# Substitutions in an antibody Fv modelled against a bacterial carrier domain-containing protein

The target was a bacterial carrier domain-containing protein, or one domain of it: MNDENLNKLTDVFRTLFNYPDLVLHDGLVAADVPGWDSFNHINLIINIEEEFGVQFTNDEVTKMQNIGDLKKILALKIPA

The starting antibody Fv, numbered sequentially along each chain, was: VH: EVQLVESGGGLVKPGGSLRLSCAASGYTFTSYTIHWVRQAPGKGLEWIGYIYPAKGTAHYNEKFKTRFTISVDKAKNSAYLQMNSLRAEDTAVYYCTRFNRETTAFDYWGQGTLVTVSS VL: DIQMTQSPSSLSASVGDRVTITCRASEDIYGYLAWYQQKPGKVPKLLIYDASSLQTGVPSRFSGTGSGTDYTLTISSLQPEDVATYFCQQTVLIPYTFGQGTKLEIK

Here is the predicted structure of the unmutated complex.
């Protein structure tokens, strides 16, 4: 995933969770980010889909255990 | 030049309240989070929390969440730390500092203001 | 919370010595580590960010290395003005946490 797309993804997280200095390292999990509950997880997915013009399947969302997983799945869906 | 200047420290009795001020200058105030960090005499540094002036949103170390409130006045380029129910262990020098998300570090610190909580 | 442990707590060295201070995090901090210098009676000053990047205006005798949980600050040739307490800090996750400090003195 290129730097421009990583910056876009980071901005989605920072805005949604009101955590303007958040860094998206691959090991980041929901428990690390204040306010990342089930409701905001759904909102996060919607905001990413909107920002990148993609759609995730239920199976893909279920497989997202950390930010590394999200980055991999997203990179496969972004047009080249 | 970037400057942060704390004020409002002093002597206060246990159970009392005190409001510290942090006046910022030399940069776009709304572009950076302002953090409060304290240092007890002869001790290390302890992070209290931050405020993001652009949104007025704050986050706290759980240790202080019930007694301390961080706020901002954008018109005065100032952040504030309201401290309530003060205890002797709150005696420290209190710093405001700016977090730079590009370097992921506190790049500028104020001179600090001393709060002494004593009977 | 991520705990930061510095070693040693204090040390004495001679002018010109190579000085090494270590910092250990309780979990991987992915290189998001800063080093600060606090001279006696003064405020903390940023030396190193992102584990190894030198802040503007900091002398080149200061350097940082490390990854994962283990990080090191090195002063290649100690100068008299380097008398200070040095702190590491993880900047990966709030609540941000600091090492307990290392007091450096000249023999």
């Amino acid at each position: 995933m290129n730097d421009e797309n990583l910056n876009k993804l980071t901005d989605v997280f920072r805005t949604l969770f009101n955590y303007p200095d958040l860094v998206l390292h691959d090991g980041l999990v929901a428990a690390d980010v204040p306010g990342w509950d089930s409701f905001n997880h759904i909102n996060l997915i919607i905001n990413i889909e909107e920002e990148f013009g993609v759609q995730f399947t239920n199976d893909e969302v279920t497989k997202m255990q950390n930010i590394g997983d999200l980055k991999k799945i997203l990179a496969l869906k972004i047009p080249a | 030049e970037v400057q942060l200047v704390e004020s409002g420290g002093g002597l206060v009795k246990p159970g009392g309240s005190l409001r510290l001020s942090c006046a910022a200058s030399g940069y776009t105030f709304t572009s950076y989070t302002i953090h409060w960090v304290r240092q007890a005499p002869g001790k290390g540094l302890e992070w209290i929390g931050y405020i993001y002036p652009a949104k007025g949103t704050a986050h706290y170390n759980e240790k202080f969440k019930t007694r301390f409130t961080i706020s901002v006045d954008k018109a005065k380029n100032s952040a504030y730390l309201q401290m309530n129910s003060l205890r002797a262990e709150d005696t420290a020098v209190y710093y405001c500092t700016r977090f730079n998300r590009e370097t992921t570090a506190f790049d500028y610190w104020g001179q600090g203001t001393l709060v002494t909580v004593s009977s | 919370d991520i705990q930061m442990t510095q070693s040693p707590s204090s040390l004495s060295a001679s002018v010109g010595d190579r000085v090494t201070i270590t910092c250990r995090a309780s979990e991987d901090i992915y290189g998001y580590l800063a080093w600060y210098q606090q001279k006696p009676g003064k405020v903390p000053k940023l030396l190193i960010y992102d584990a190894s990047s030198l802040q503007t205006g900091v002398p080149s005798r200061f350097s940082g290395t490390g990854s994962g949980t283990d990080y090191t600050l090195t002063i290649s040739s100690l100068q008299p003005e380097d008398v200070a307490t040095y702190f590491c800090q993880q900047t990966v996750l709030i609540p941000y946490t600091f090492g307990q400090g290392t007091k450096l003195e000249i023999k």

All structures and binding effects described here were computed, and none was measured.

## 1. Heavy-chain Thr33 and light-chain Leu93

The first design changed heavy-chain threonine 33 to isoleucine and light-chain leucine 93 to proline. Thr33 had packed against target Pro20 and Asp21 and hydrogen-bonded to the latter, while Leu93 lay against target Asp32. Computed binding went down sharply, and the starting Fv remained the parent sequence. No reliable complex emerged. Isoleucine lacks a hydroxyl and proline constrains the backbone, so either could have been responsible.

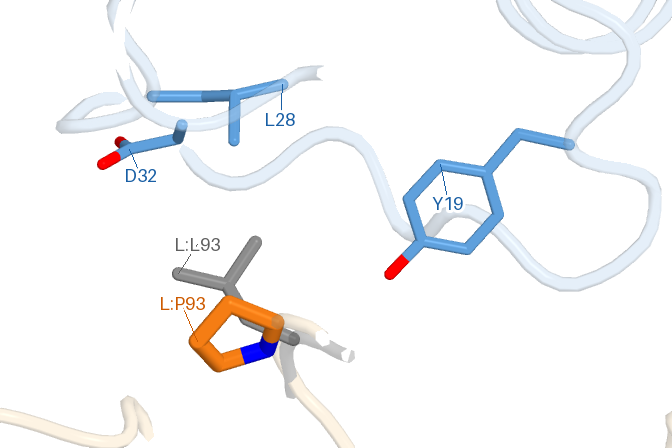
Light-chain leucine 93 to proline, laid onto the parent's pose near target Tyr19, Leu28 and Asp32, with the old side chain gray, the new one orange and target residues blue. Here and below, any dashes link polar atoms that lie close in one sampled model; the text goes by what most predictions agree on, which may be fewer bonds.

## 2. Heavy-chain Phe99

Heavy-chain phenylalanine 99 to arginine replaced a CDR-H3 ring that rested on target Asp21. The substitution was expected to hurt badly and was dropped. Its binding geometry was uncertain. Although arginine can pair with aspartate, this site may need the shape of a ring more than a positive charge.

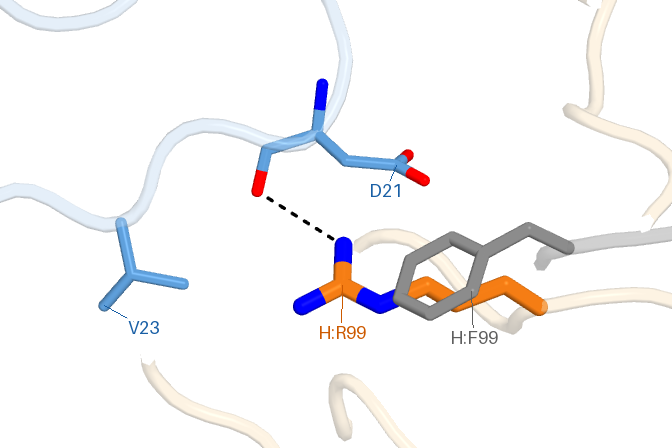
Heavy-chain phenylalanine 99 to arginine, with target Asp21 and Val23.

## 3. Heavy-chain Thr33

Heavy-chain threonine 33 to leucine altered the CDR-H1 residue touching target Pro20 and hydrogen-bonding to Asp21. Computed binding fell steeply, so threonine stayed. The variant could not be placed with confidence, plausibly because leucine offers the carboxylate no polar partner.

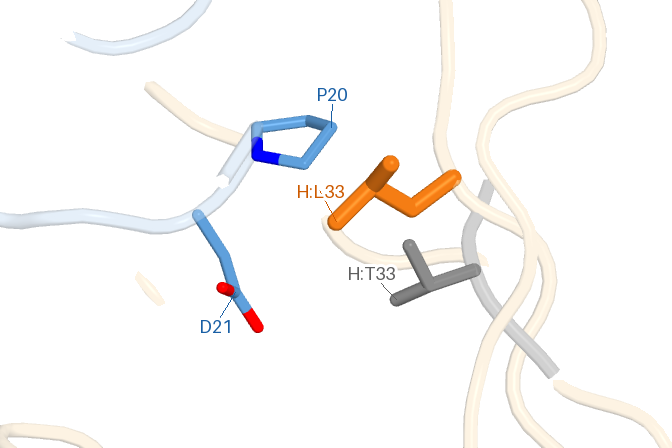
Heavy-chain threonine 33 to leucine, with target Pro20 and Asp21.

## 4. Heavy-chain Arg101 and light-chain Tyr30

This design combined heavy-chain arginine 101 to tyrosine with light-chain tyrosine 30 to leucine. Arg101 had formed a salt bridge with target Asp21 and a hydrogen bond to the Pro20 backbone, but sat near the like-charged target Arg14. Tyr30 had packed against target His25. The pair was expected to hurt greatly and was discarded. Without a dependable model, a poorly accommodated ring at heavy-chain 101 could not be distinguished from lost packing at light-chain 30.

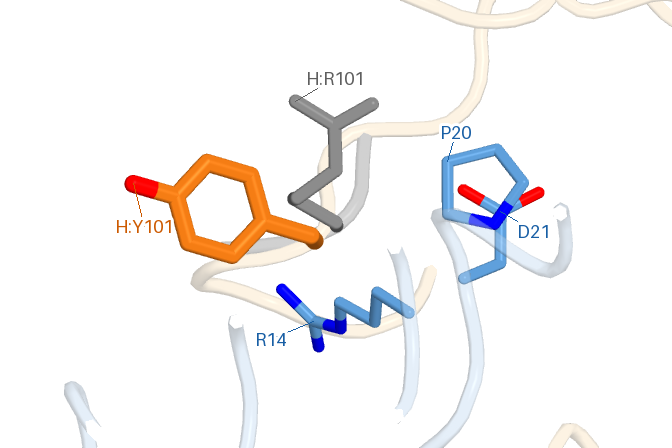
Heavy-chain arginine 101 to tyrosine, with target Arg14, Pro20 and Asp21.

## 5. Light-chain Leu93 and Tyr96

In CDR-L3, light-chain leucine 93 to tyrosine accompanied tyrosine 96 to phenylalanine. Leu93 had contacted target Asp32, whereas Tyr96 only grazed target Tyr19 and Asp21. Computed binding dropped far below that of the parent sequence, which was retained. The complex was poorly defined, and either the added bulk at 93 or the missing hydroxyl at 96 might have disturbed the loop.

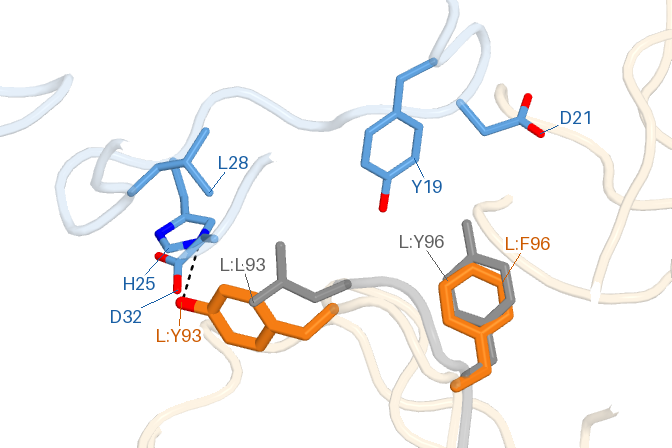
Light-chain leucine 93 to tyrosine and tyrosine 96 to phenylalanine, with target Tyr19, Asp21, His25, Leu28 and Asp32.

## 6. Light-chain Tyr30 and Tyr32

Light-chain tyrosine 30 to leucine and tyrosine 32 to histidine changed the CDR-L1 rings lying against target His25 and Val23, respectively. Together they were expected to hurt severely, and neither was kept. No trustworthy pose resulted. Both replacements were smaller and may have covered this target loop less well, but their effects could not be separated.

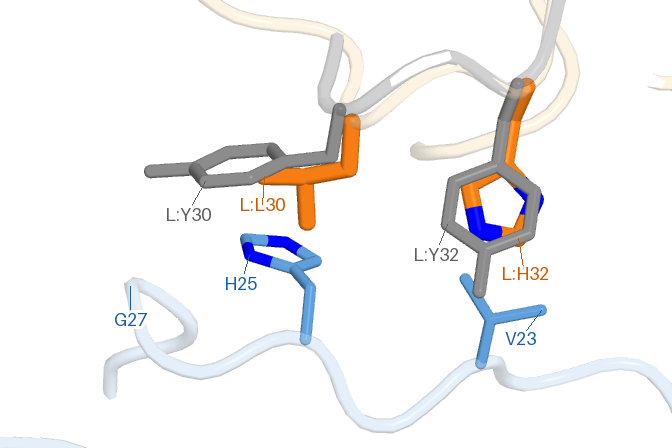
Light-chain tyrosine 30 to leucine and tyrosine 32 to histidine, laid onto the parent's pose near target Val23, His25 and Gly27.

## 7. Heavy-chain Thr57

Heavy-chain threonine 57 to glycine removed a CDR-H2 side chain that brushed target Asn18. Computed binding went up, and this design became the parent sequence. Gly57 still made only a glancing contact, but heavy-chain Arg101 now packed against target Asp21 and light-chain Ile94 against target Pro34. The benefit therefore seemed indirect, perhaps because glycine let the Fv settle differently.

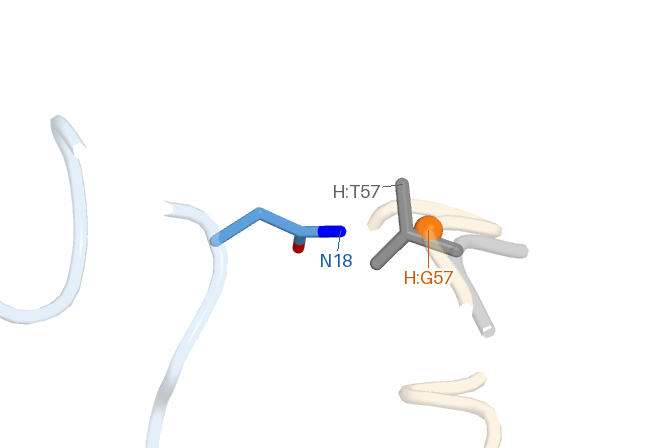
Heavy-chain threonine 57 to glycine, with target Asn18.

## 8. Heavy-chain Arg101 and light-chain Val92

Heavy-chain arginine 101 to glycine was paired with light-chain valine 92 to isoleucine. Arg101 had engaged target Pro20 and Asp21 while lying near Arg14, and Val92 in this parent only skimmed target Tyr19, Val23 and His25. The combination was expected to help, and both substitutions entered the parent sequence.

Ile92 packed against target Val23 and His25. Gly101 scarcely reached target Asp21, and heavy-chain Thr33 lost its packing there while keeping its hydrogen bond. Better nonpolar contact, relief of charge repulsion, or both may have outweighed the lost salt bridge.

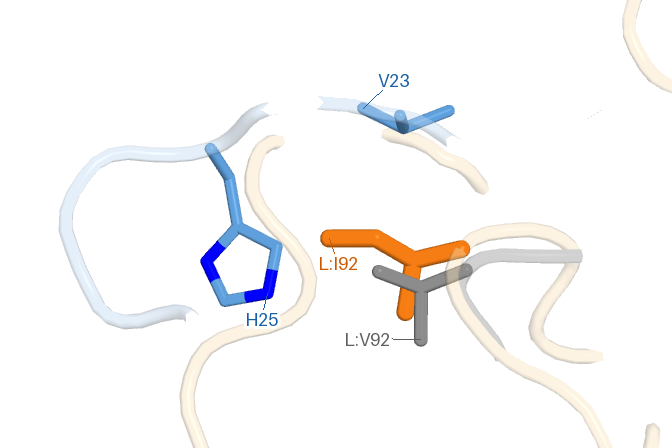
Light-chain valine 92 to isoleucine, with target Val23 and His25.

## 9. Heavy-chain Tyr50

Heavy-chain tyrosine 50 to glutamate replaced a CDR-H2 ring that packed on target Pro20 and hydrogen-bonded to the Asn18 backbone. A large fall in computed binding left the parent sequence unchanged. Glu50 lay close to the similarly charged target Asp21. Heavy-chain His59 gained contact with target Tyr19 but lost hydrogen bonds to the Phe17 and Asn18 backbone. Repulsion and the loss of the ring probably both contributed.

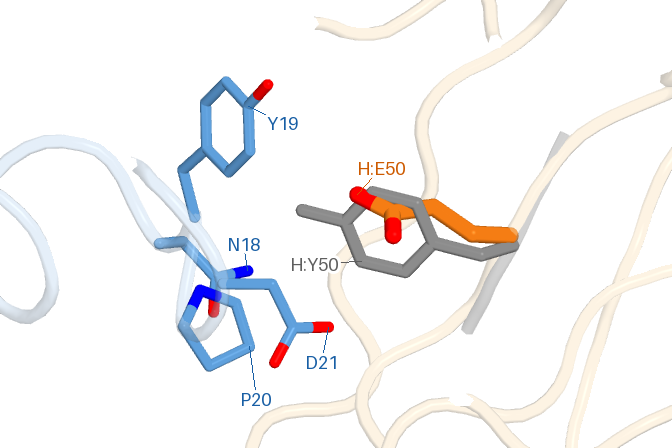
Heavy-chain tyrosine 50 to glutamate, with target Asn18, Tyr19, Pro20 and Asp21.

## 10. Heavy-chain His59

The next substitution was heavy-chain histidine 59 to leucine. His59 had hydrogen-bonded to the backbone of target Phe17 and Asn18 and rested against Pro34. Computed binding hardly moved, and histidine was retained. Leu59 packed against target Tyr19 instead, suggesting that a nonpolar contact could offset the lost interactions.

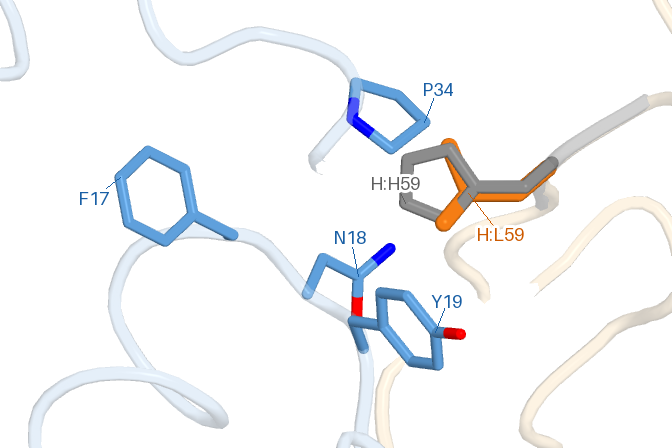
Heavy-chain histidine 59 to leucine, with target Phe17, Asn18, Tyr19 and Pro34.

## 11. Light-chain Ile94

Light-chain isoleucine 94 to proline altered a residue that packed against target Tyr19 and Pro34 and hydrogen-bonded to Tyr19 through its own backbone. This was expected to hurt greatly and was not adopted. The modelled complex was unreliable. Proline has no amide hydrogen and less reach, so it may have compromised both the bond and the packing.

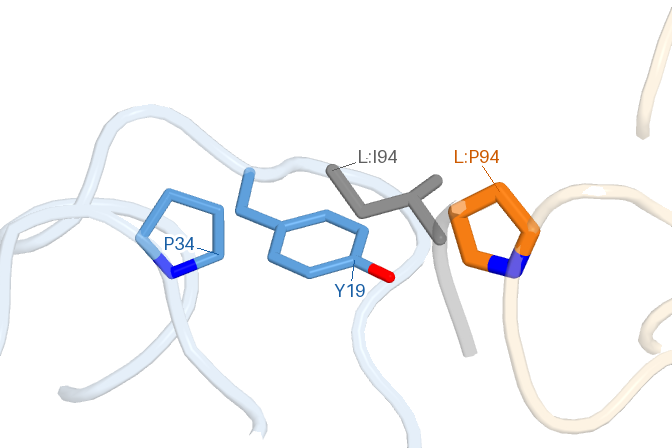
Light-chain isoleucine 94 to proline, with target Tyr19 and Pro34.

## 12. Heavy-chain His59 and light-chain Tyr30

Heavy-chain histidine 59 to valine came with light-chain tyrosine 30 to arginine. His59 had contacted target Phe17, Asn18 and Pro34, and Tyr30 had lain against target His25. Computed binding stayed about level, and the parent sequence stood. Arg30 both packed against and hydrogen-bonded to target His25. Val59 only brushed target Asn18, to which the heavy-chain Gly57 backbone gained a hydrogen bond. These gains may have balanced the losses.

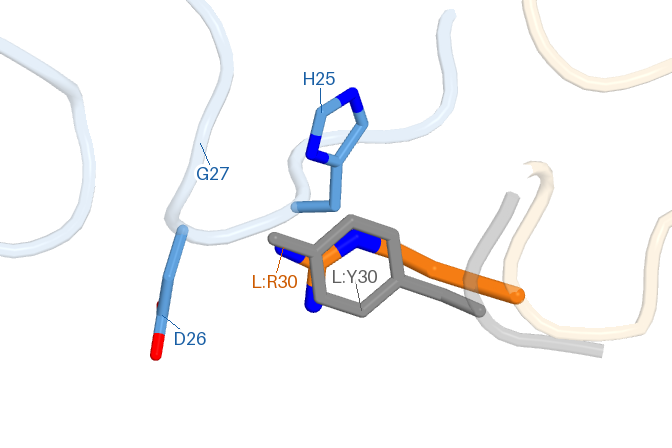
Light-chain tyrosine 30 to arginine, with target His25, Asp26 and Gly27.

## 13. Heavy-chain Tyr50 and Thr104

This design joined heavy-chain tyrosine 50 to phenylalanine with heavy-chain threonine 104 to proline. Tyr50 had contacted target Pro20 and hydrogen-bonded to the Asn18 backbone, while Thr104 had no persistent target contact. Computed binding went up, and the pair was carried into the parent sequence.

Phe50 gave up the hydrogen bond but packed against target Tyr19 as well as Pro20, suggesting that the ring mattered more than its hydroxyl. Pro104 also made no lasting contact, though it might have stiffened CDR-H3. Neither substitution could be credited alone.

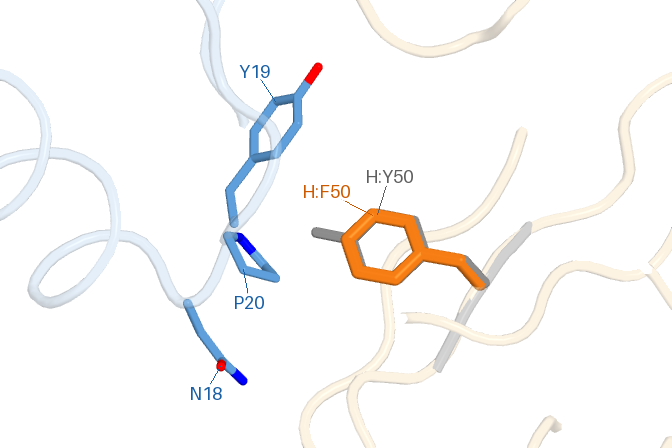
Heavy-chain tyrosine 50 to phenylalanine, with target Asn18, Tyr19 and Pro20.

## 14. Light-chain Tyr96

Light-chain tyrosine 96 to valine shortened a residue that lightly touched target Tyr19 and Asp21. Computed binding went down markedly, so tyrosine remained. Val96 had no stable target contact. The loss of such slight contacts hardly explained the result, and the tyrosine may instead have supported the neighbouring loops.

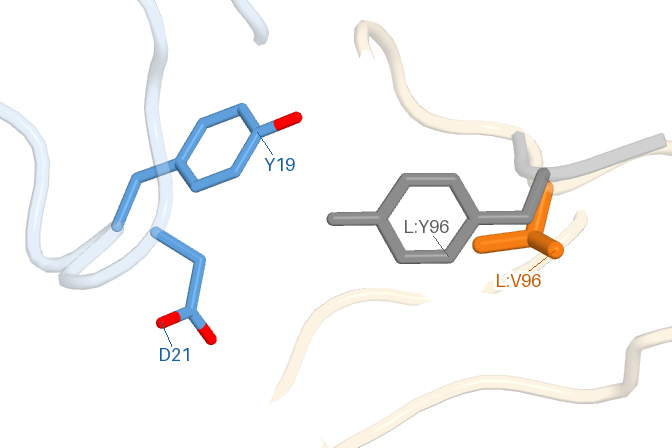
Light-chain tyrosine 96 to valine, with target Tyr19 and Asp21.

## 15. Light-chain Leu93

Light-chain leucine 93 to tyrosine, now made alone, enlarged the side chain resting on target Asp32. It was expected to hurt substantially and was set aside. Yet Tyr93 hydrogen-bonded to target His25 and Asp32 and packed against both, as well as Leu28. These richer contacts did not explain the loss, although accommodating the ring might have carried a cost.

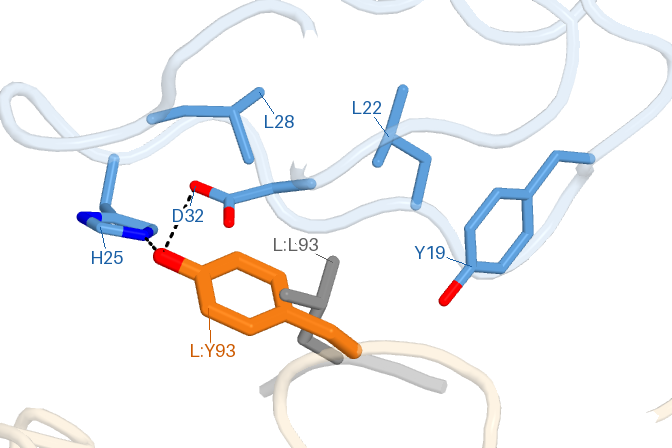
Light-chain leucine 93 to tyrosine, with target Tyr19, Leu22, His25, Leu28 and Asp32.

## 16. Heavy-chain Thr33

Heavy-chain threonine 33 to glycine removed the side chain that packed on target Pro20 and hydrogen-bonded to Asp21. Computed binding declined steeply, and the parent sequence was kept. Gly33 made no sustained contact, and heavy-chain Phe50 lost its packing against target Tyr19. As with the larger replacements, the missing hydroxyl was a likely cause.

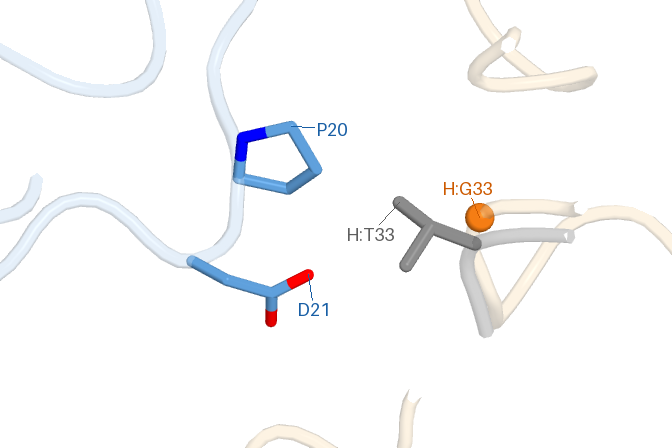
Heavy-chain threonine 33 to glycine, with target Pro20 and Asp21.

## 17. Light-chain Ile94

Light-chain isoleucine 94 to glutamine put a polar residue where isoleucine had packed against target Tyr19 and Pro34 and made a backbone hydrogen bond to Tyr19. The substitution was expected to hurt badly and was rejected. No convincing arrangement was found. Because glutamine retains the backbone amide, the result suggested that the branched nonpolar side chain itself mattered.

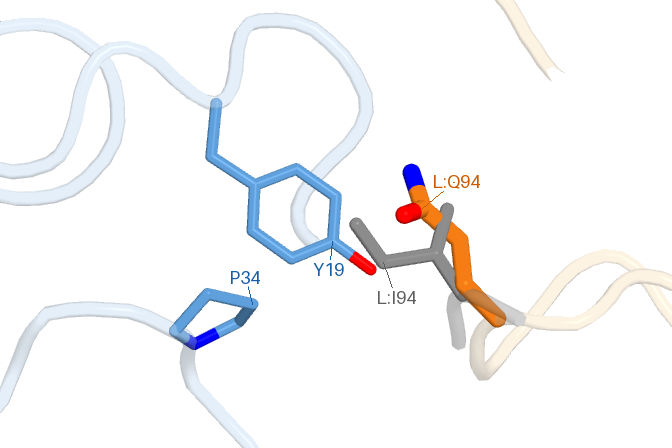
Light-chain isoleucine 94 to glutamine, with target Tyr19 and Pro34.

## 18. Heavy-chain Thr33 and light-chain Leu93

Heavy-chain threonine 33 to leucine was combined with light-chain leucine 93 to alanine. Thr33 had contacted target Pro20 and Asp21, and Leu93 target Asp32. Computed binding went far down, leaving the parent sequence in place. The pose was again uncertain. Leu33 had been strongly unfavorable alone in design 3, so the effect of alanine remained unresolved.

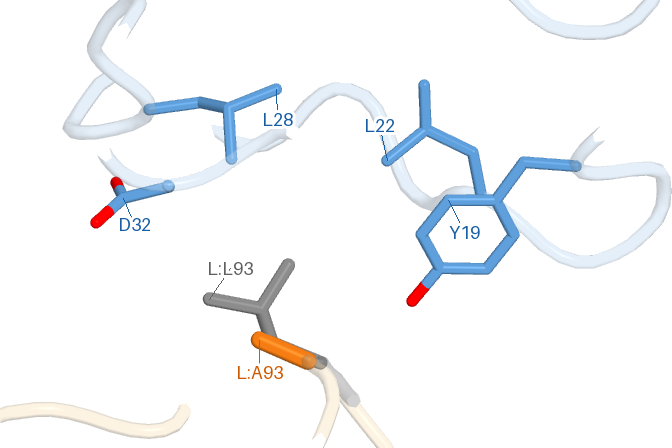
Light-chain leucine 93 to alanine, laid onto the parent's pose near target Tyr19, Leu22, Leu28 and Asp32.

## The best design and what the predictions favored

Design 13 was the best overall, with a confidently modelled interface and computed binding far above that of the starting Fv. It carried heavy-chain Phe50, Gly57, Gly101 and Pro104 and light-chain Ile92.

Its sequence was: VH: EVQLVESGGGLVKPGGSLRLSCAASGYTFTSYTIHWVRQAPGKGLEWIGFIYPAKGGAHYNEKFKTRFTISVDKAKNSAYLQMNSLRAEDTAVYYCTRFNGETPAFDYWGQGTLVTVSS VL: DIQMTQSPSSLSASVGDRVTITCRASEDIYGYLAWYQQKPGKVPKLLIYDASSLQTGVPSRFSGTGSGTDYTLTISSLQPEDVATYFCQQTILIPYTFGQGTKLEIK

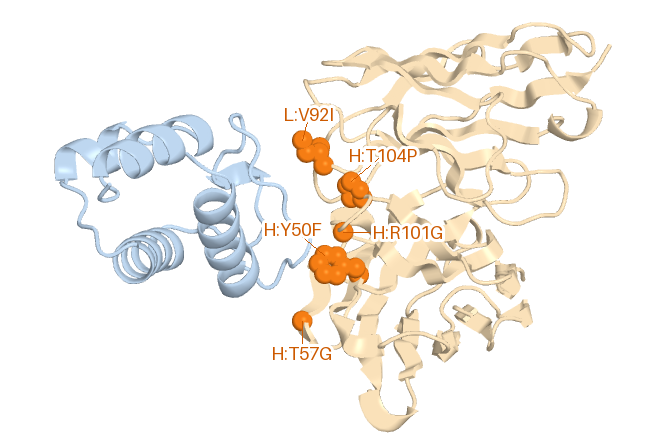
The final complex, with the target pale blue, the binder pale orange and side chains that differ from the start as orange spheres.

The predictions favored close packing around the target loop from Asn18 to His25. At target Pro20 and Asp21, this meant a small hydrogen-bonding side chain, heavy-chain Thr33, with aromatic rings at heavy-chain 50 and 99. Heavy-chain Tyr52 also packed on Pro20 but was never varied. Branched nonpolar side chains suited light-chain 94 against target Tyr19 and Pro34, light-chain 93 against Asp32, and light-chain 92 against Val23 and His25. Light-chain Tyr30 and Tyr32 completed that surface, and Tyr96 was best retained despite its slight contacts.

Heavy-chain 59 tolerated nonpolar replacements, and arginine was acceptable at light-chain 30 in one combination. Glycine was favored at heavy-chain 57, whereas heavy-chain Gly101 with light-chain Ile92, and heavy-chain Phe50 with Pro104, were supported only as pairs.

The predictions disfavored replacing heavy-chain Thr33, placing glutamate at heavy-chain 50 or arginine at 99 beside target Asp21, enlarging light-chain 93 to tyrosine, and putting proline or glutamine at light-chain 94. Additional hydrogen bonds or a salt bridge did not in themselves ensure better computed binding.